Student: How does a nanobody grip a site where greasy helical side chains lie among charged ones, most of them acidic?

The target is a bacterial DsrE family protein: MKKVAVVVRDPGRQYEALRSALGCLLEDHQVSYVVLHEEIKPDEAFSDNLGFLEEMEGRRYSNNPANAEKYDFTLLGLPEIGELLREQEIIIPF

The starting nanobody is: QVQLQESGGGLVMTGGSLRLSCAVSGRISSKFVLAWFRQAPGKEREFVSGMPWSFGITYSADSVKDRFTISRDKTKNTVYLQMNSLKPEDTAVYYCAAFTVKFFRRRELGVNVDYWGQGTQVTVSS

Predicted structure:
Amino acid sequence: MKKVAVVVRDPGRQYEALRSALGCLLEDHQVSYVVLHEEIKPDEAFSDNLGFLEEMEGRRYSNNPANAEKYDFTLLGLPEIGELLREQEIIIPF
Amino acid sequence: QVQLQESGGGLVMTGGSLRLSCAVSGRISSKFVLAWFRQAPGKEREFVSGMPWSFGITYSADSVKDRFTISRDKTKNTVYLQMNSLKPEDTAVYYCAAFTVKFFRRRELGVNVDYWGQGTQVTVSS
């Protein structure tokens, strides 16, 4: 079991990153799914996978207030995200 | 209340293929995982393959991941296990199971299962 952050900056890879986060949860890691800058545009599949993330006790963070307001991300500014990332054993960038 | 009914088991030769079906009756939540477990004589029940009832990721045991494929058909309320390149070691009673996605983690598989089917025998002859 390791602390893993999956961090996505590229909005075209947000879903791919979420799937990777779920894969890490399946392997018994503690997982933070971090979406930088861009609001997600969830279709049905994306929304279902966010639900799975929550049920599997994964965490979701974003510095975009729209993601926090609309999609239940925990809002963190960039300094706080930096502190979160310093606590991680593995960082997977997208 | 959910009921799971397996079918499709039988006798097959080494190298052969078989498809198991699990009919799901009752209401099944999108938060449920449907999975296959198996139990060979004298062994503990082990996880084979699973997937969330809604769209999501699939997960299979290393021993079968190149040969077995889980799928589902929501219109028929059915989950399938396509088994290819069967070996005598695959001989077991295969069980359909349902549990919440909360327990869909490698070390939690089989620990807290809400529903079990009755099992279907698969026998692979040499």

Tutor: It has to cover the hydrophobic surface while giving nearby charges partners or access to water. All structures and binding outcomes here are predictions, not measurements. Numbering is sequential along each chain, without an antibody scheme.

In the binder's CDR2, Pro52 meets target Phe52, and Ile57 lies against target Leu22 and Leu26. CDR3 adds hydrophobic contacts through Val101 and Phe104, and polar ones through Arg105, Arg106 and Arg107.

Student: What do I57V, Y59I and V101P do?

Tutor: This mutant is predicted to bind far worse, with no reliable pose. Valine shortens the side chain covering the target leucines, while proline constrains CDR3 where Val101 meets target Phe52, Glu55 and Met56. Binder Tyr59 only grazes the target, but no mutation can be singled out.

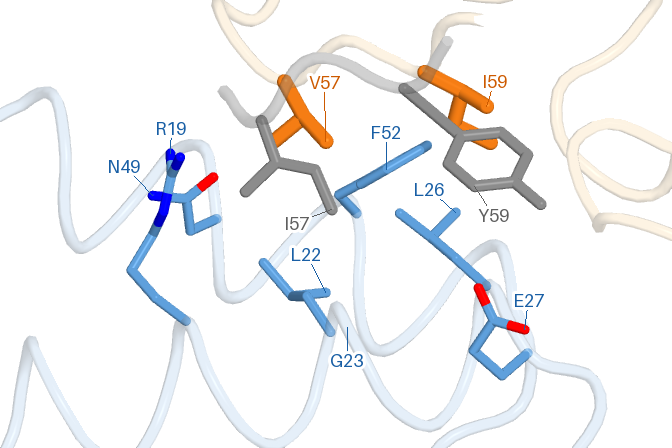
I57V and Y59I near target Leu22, Leu26 and Glu27, with old side chains gray, new ones orange and target residues blue. Each close-up shows one of several predicted models, with close polar atoms joined by dashes; the description keeps to bonds found in a majority of the models.

Student: And F55I with R105I?

Tutor: It comes out far behind the start in the prediction, and its placement is uncertain. Binder Phe55 originally touches target Ala45, and binder Arg105 hydrogen-bonds to the backbone of target Met56. An isoleucine side chain cannot donate that bond, which may contribute.

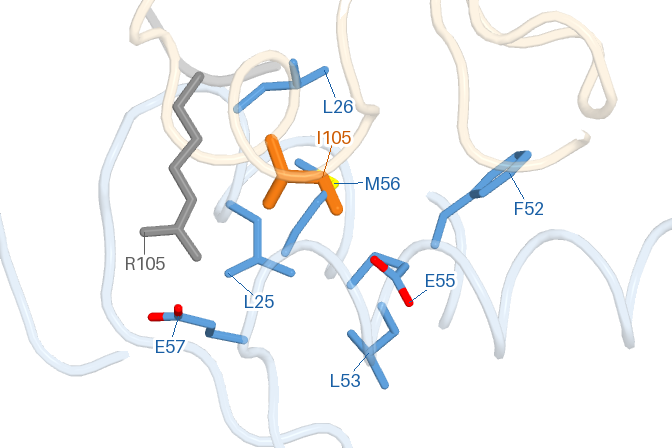
R105I laid onto the earlier pose, near target Glu55 and Met56.

Student: What about P52K and I57K?

Tutor: Predicted binding is far weaker, without a dependable complex. Both CDR2 positions face hydrophobic target residues, so the lysines would probably have to shed water with no opposite charge to compensate.

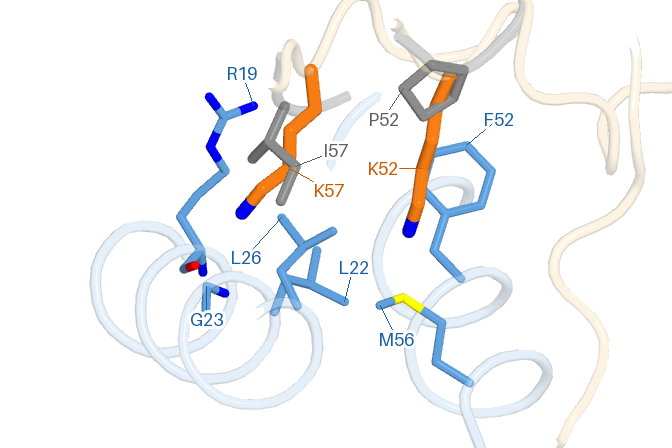
P52K and I57K laid onto the earlier pose, near target Leu22, Leu26 and Phe52.

Student: How do S54I, F55L and K102R fare?

Tutor: They are about level by the score, so the start remains the current lead. Binder Ile54 replaces a glancing contact with packing against target Asn49 and Phe52 and a backbone hydrogen bond to target Arg19. Binder Leu55 trades target Ala45 for Arg19, Leu22, Leu26 and Phe52, and binder Arg102 gains a salt bridge to target Glu55. The contacts don't explain why this brings no benefit.

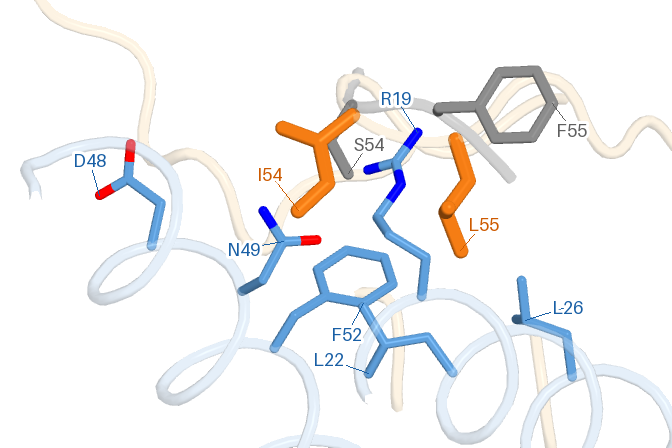
F55L and S54I near target Arg19, Leu22 and Phe52, with the old binder laid onto the new pose.

Student: What happens with K31S, F104M and R107Y?

Tutor: The mutant is far inferior by the score and has no trustworthy pose. Lys31 in CDR1 has no steady contact to lose. However, binder Phe104 rests on target Leu26, and binder Arg107 forms a salt bridge with target Asp28 that neutral tyrosine cannot reproduce.

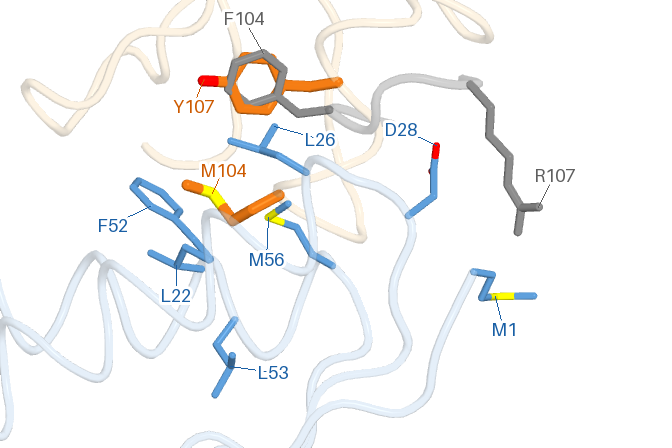
F104M and R107Y laid onto the earlier pose, near target Leu26 and Asp28.

Student: And P52R with F104Y?

Tutor: The pair is computed to be strongly unfavorable, leaving the binding geometry unresolved. Arginine puts bulk and charge where proline meets target Phe52, and tyrosine adds a hydroxyl near target Leu26. Either could disturb hydrophobic packing.

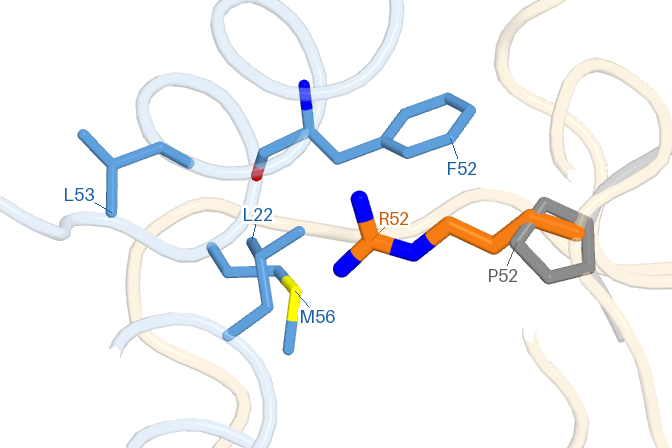
P52R laid onto the earlier pose, near target Leu22, Phe52 and Met56.

Student: What of K31Y, F55Y and F104Q?

Tutor: This mutant is predicted to bind far worse and cannot be placed reliably. Polar glutamine is plausibly a poor substitute for the ring against target Leu26, though the new tyrosines in CDR1 and CDR2 may share responsibility.

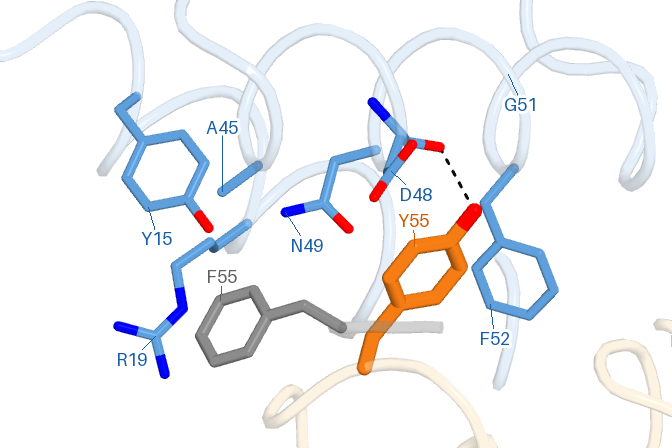
F55Y near target Arg19, Ala45 and Asn49.

Student: How about P52A and F55I?

Tutor: They come out ahead in the prediction, and this mutant becomes the current lead. Binder Ala52 keeps the contact with target Phe52. Binder Ile55 leaves target Ala45 to nestle against Asp48, Asn49 and Phe52, its backbone hydrogen-bonding to target Arg19. Binder Tyr59 also gains packing against target Glu27. The smaller side chains may let CDR2 settle closer, and R105I now looks the likelier culprit in the earlier F55I mutant.

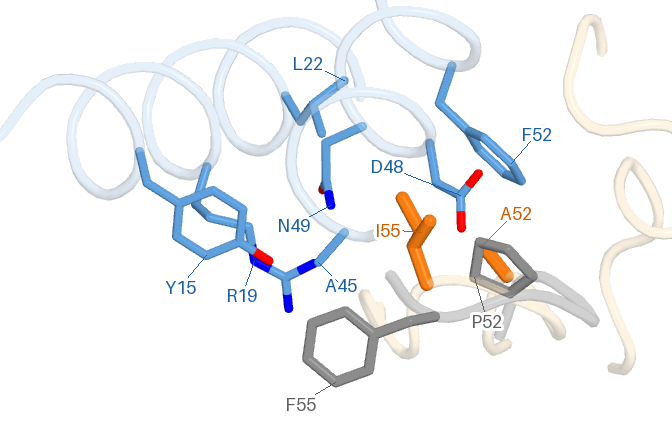
F55I and P52A near target Arg19, Asp48, Asn49 and Phe52.

Student: From that lead, what do K31F and L109S do?

Tutor: Predicted binding is weaker. In the current lead, binder Lys31 has a salt bridge to target Glu55; phenylalanine instead lies across target Gly51, Phe52 and Glu55. Binder position 109 makes no steady contact either way, yet CDR3 loses its hydrogen bonds to the backbone of target Met56 and Leu26, and its salt bridge to target Glu27. Those losses may outweigh the new packing.

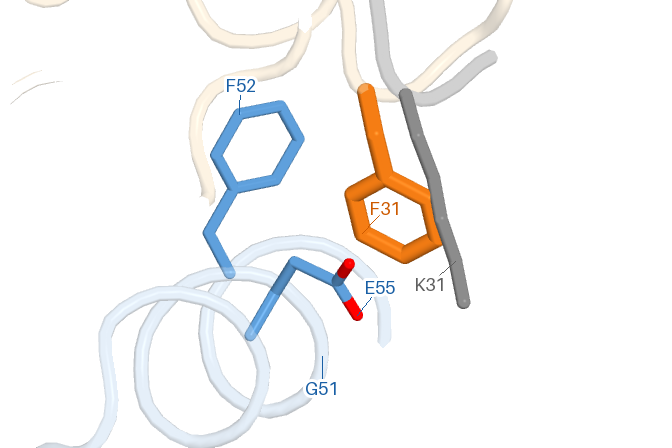
K31F near target Gly51, Phe52 and Glu55.

Student: And K31F with G110P?

Tutor: It is inferior by the score. Binder Phe31 makes the same exchange, while binder Arg106 again loses its backbone bond with target Leu26 and its salt bridge with target Glu27. Binder Pro110 has no steady target contact, but might distort CDR3 by replacing flexible glycine.

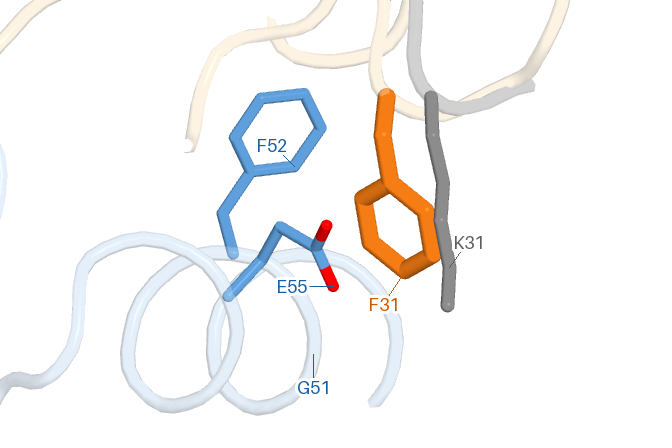
K31F beside target Gly51, Phe52 and Glu55.

Student: What about K31Y with R106L?

Tutor: This comes out far behind in the prediction. Tyrosine covers the same patch as phenylalanine. Binder Leu106 still touches target Glu27 but cannot pair with its charge, and the backbone bond to target Leu26 disappears. Binder Tyr59 also loses its packing against both residues. This suggests the arginine helps anchor that edge.

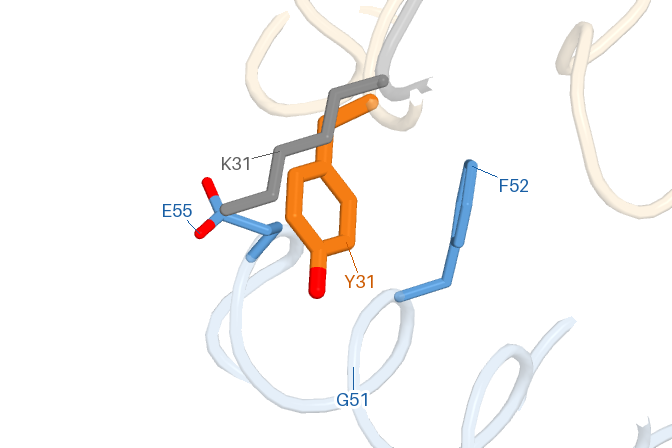
K31Y near target Gly51, Phe52 and Glu55.

Student: How do I55V, T58V and F104Y compare?

Tutor: Predicted binding is essentially unchanged, so the current lead stays. Binder Val55 retains target Asp48 and Phe52 but gives up Asn49 and the Arg19 bond. Binder position 58 still only brushes target Leu26, while Tyr104 keeps the binder's aromatic contact there. That tolerance points toward P52R as the earlier problem alongside F104Y.

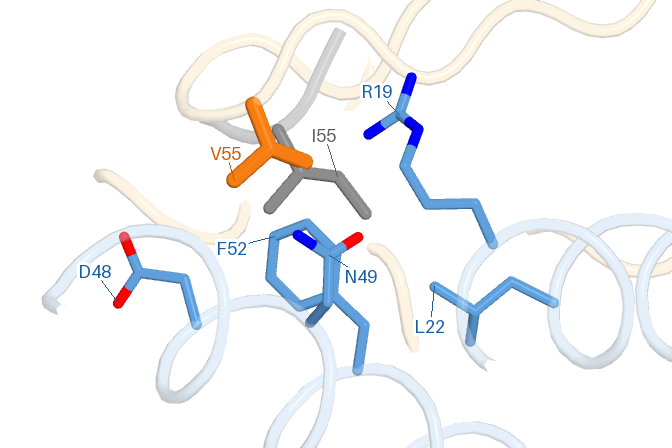
I55V near target Arg19, Asp48, Asn49 and Phe52.

Student: What happens with K31F and F32G?

Tutor: This mutant is predicted to bind better and becomes the current lead. Binder Phe31 again replaces the salt bridge with packing over target Gly51, Phe52 and Glu55, now without losses in CDR3. The target glycine, lacking a side chain, plausibly leaves room for a ring. Binder position 32 has no steady target contact before or after, so it may act through loop shape. Evidently, the outcome with K31F depends on its companion.

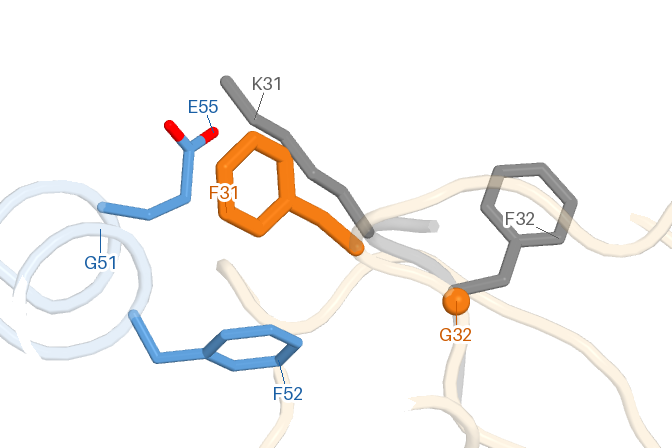
K31F and F32G with target Gly51, Phe52 and Glu55.

Student: And I55W with R107Y?

Tutor: They are computed to be strongly unfavorable, and the pose shifts. Binder Trp55 moves onto target Arg19, Leu22, Gly23 and Leu26, perhaps because it is too large for isoleucine's niche. Binder Ala52 loses target Phe52, and binder Phe31 slides toward target Asp48 and Asn49. Binder Tyr107 keeps none of arginine's hold on target Asp28.

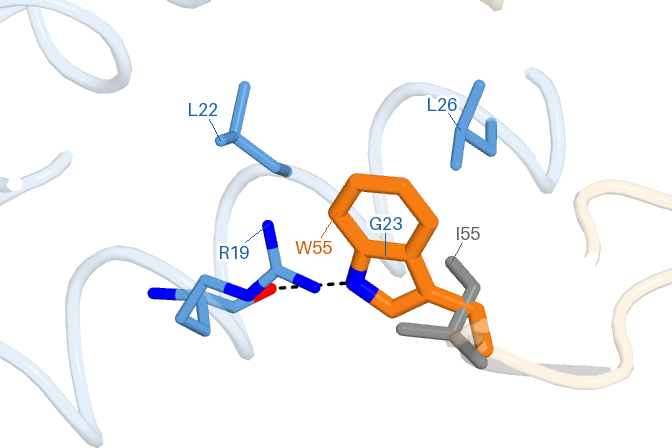
I55W near target Arg19, Leu22 and Leu26, with the old binder laid onto the new pose.

Student: What do S30D, I57F and V101A give?

Tutor: Far weaker predicted binding, with no credible pose. Phenylalanine may crowd target Leu22 and Leu26, while alanine offers less surface to target Phe52, Glu55 and Met56. Aspartate adds negative charge to CDR1 near an acidic site. Their effects cannot be separated.

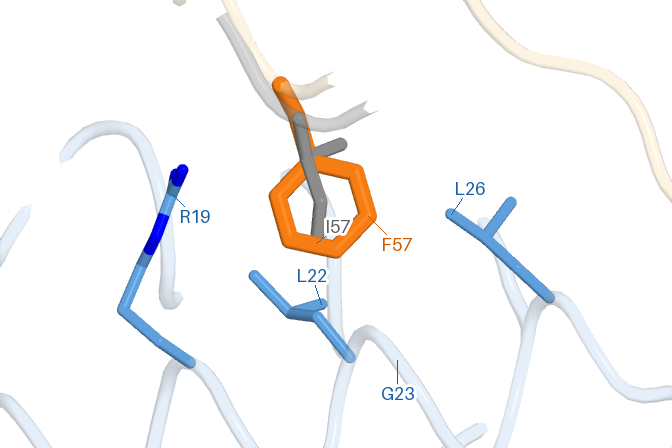
I57F near target Leu22, Gly23 and Leu26.

Student: How about S54A, I57L and T100N?

Tutor: The mutant is superior by the score and becomes the current lead. Binder Ala54 packs against target Phe52, which serine only skims. Binder Leu57 keeps target Leu22 and Leu26, and binder Asn100 just reaches target Glu55. Removing a hydroxyl beside an aromatic ring and reshaping an aliphatic contact may improve the fit, but the credit belongs to the set.

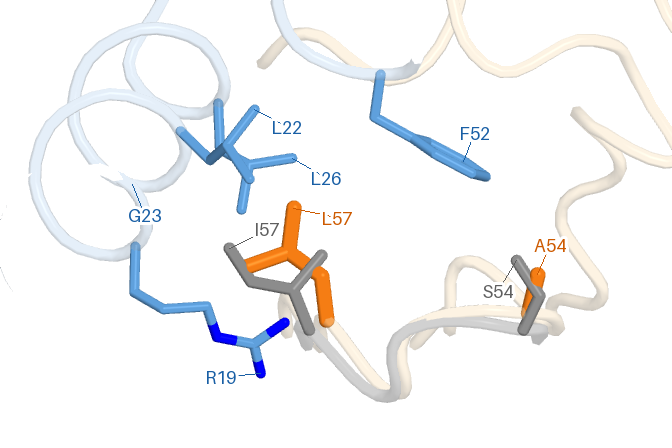
I57L and S54A near target Leu22, Leu26 and Phe52.

Student: What about I55V with R105F?

Tutor: It is predicted to bind far worse, and no reliable complex emerges. In the current lead, binder Arg105 pairs with target Asp28 and hydrogen-bonds to the backbone of target His29 and Met56. A phenyl ring can do neither. Since I55V is tolerated in an earlier mutant, R105F is the likelier cause.

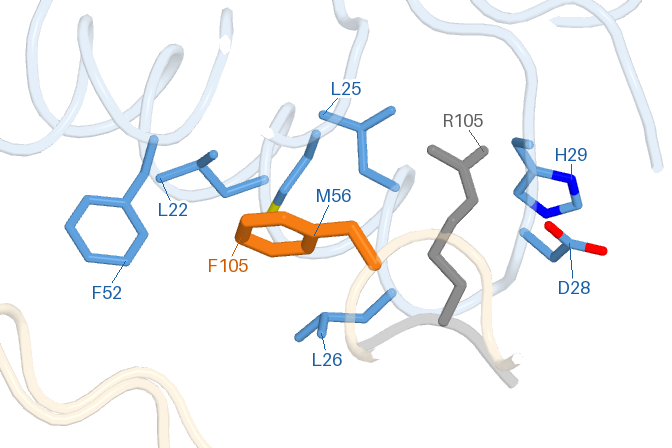
R105F laid onto the earlier pose, near target Asp28, His29 and Met56.

Student: And I55N, F104W and R105Q?

Tutor: They come out far behind in the prediction, with the placement in doubt. Asparagine puts a polar group by target Phe52, tryptophan adds bulk at target Leu26, and glutamine lacks arginine's reach and its charge for target Asp28. Any of these could contribute.

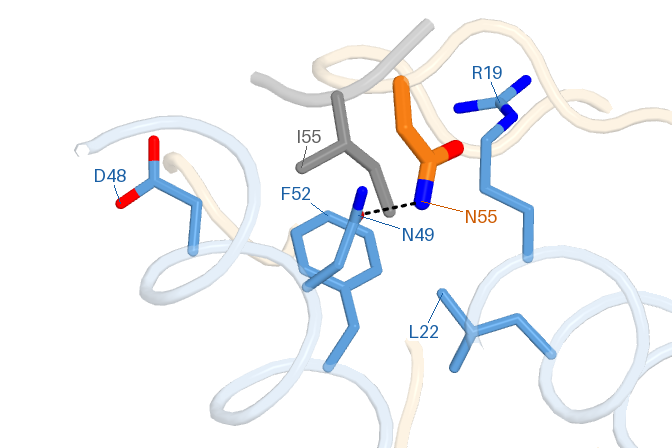
I55N near target Arg19, Asn49 and Phe52.

Student: What do N100S, F103H and F104L do?

Tutor: They are computed to be unfavorable. Local contacts look similar: binder Ser100 grazes target Glu55, binder position 103 still lacks a steady partner, and binder Leu104 meets target Leu26. However, binder Arg106 loses its backbone bond to target Leu26, and binder Arg107 its packing against target Asp28, suggesting that CDR3 sits less well.

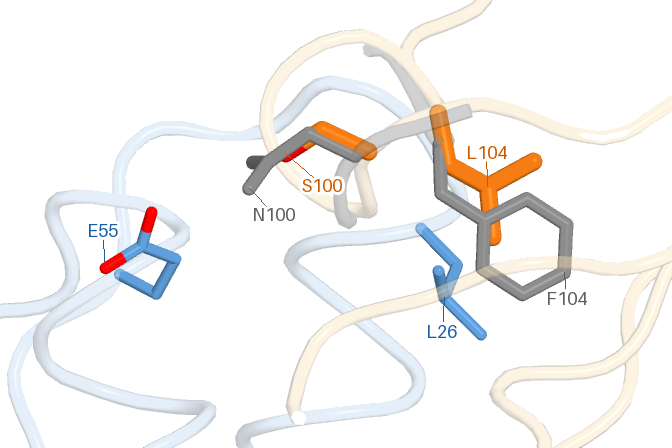
F104L and N100S near target Leu26 and Glu55.

Student: Which design is best overall?

Tutor: The one carrying K31F, F32G, P52A, S54A, F55I, I57L and T100N. It is predicted to bind far better than the start, with a confidently modelled interface.

Its sequence is: QVQLQESGGGLVMTGGSLRLSCAVSGRISSFGVLAWFRQAPGKEREFVSGMAWAIGLTYSADSVKDRFTISRDKTKNTVYLQMNSLKPEDTAVYYCAAFNVKFFRRRELGVNVDYWGQGTQVTVSS

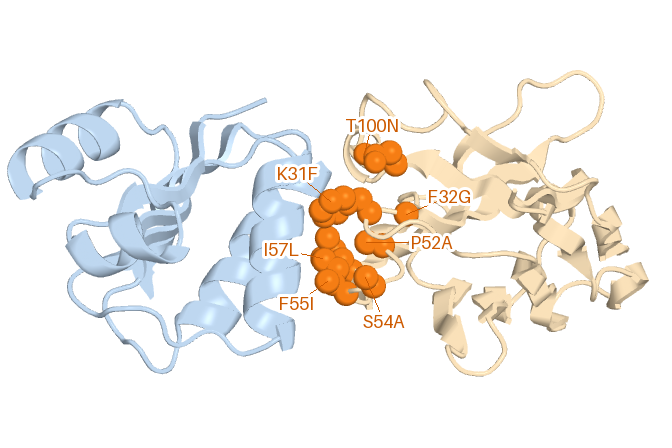
The final complex, with the target pale blue, the binder pale orange and side chains that differ from the start as orange spheres.

Student: So what does this target want from a binder?

Tutor: The predictions favor closely fitted hydrophobic side chains around target Phe52: small alanines at binder positions 52 and 54, branched Ile55 and Val101, and Phe31 when accompanied by Gly32. Binder Leu57 covers target Leu22 and Leu26, with the binder's aromatic Tyr59 and Phe104 also against Leu26.

At the acidic edge, they favor keeping binder Arg105, Arg106 and Arg107, which together pair with target Glu27 and Asp28 and hydrogen-bond to the target backbone. Every mutant replacing one of them falls far behind.

They argue against positive charge at binder positions 52 and 57, tryptophan at 55, phenylalanine at 57, and CDR3 mutations that may unsettle the arginines. Because the mutations come in groups, these preferences are inferences, and added packing alone does not ensure stronger predicted binding.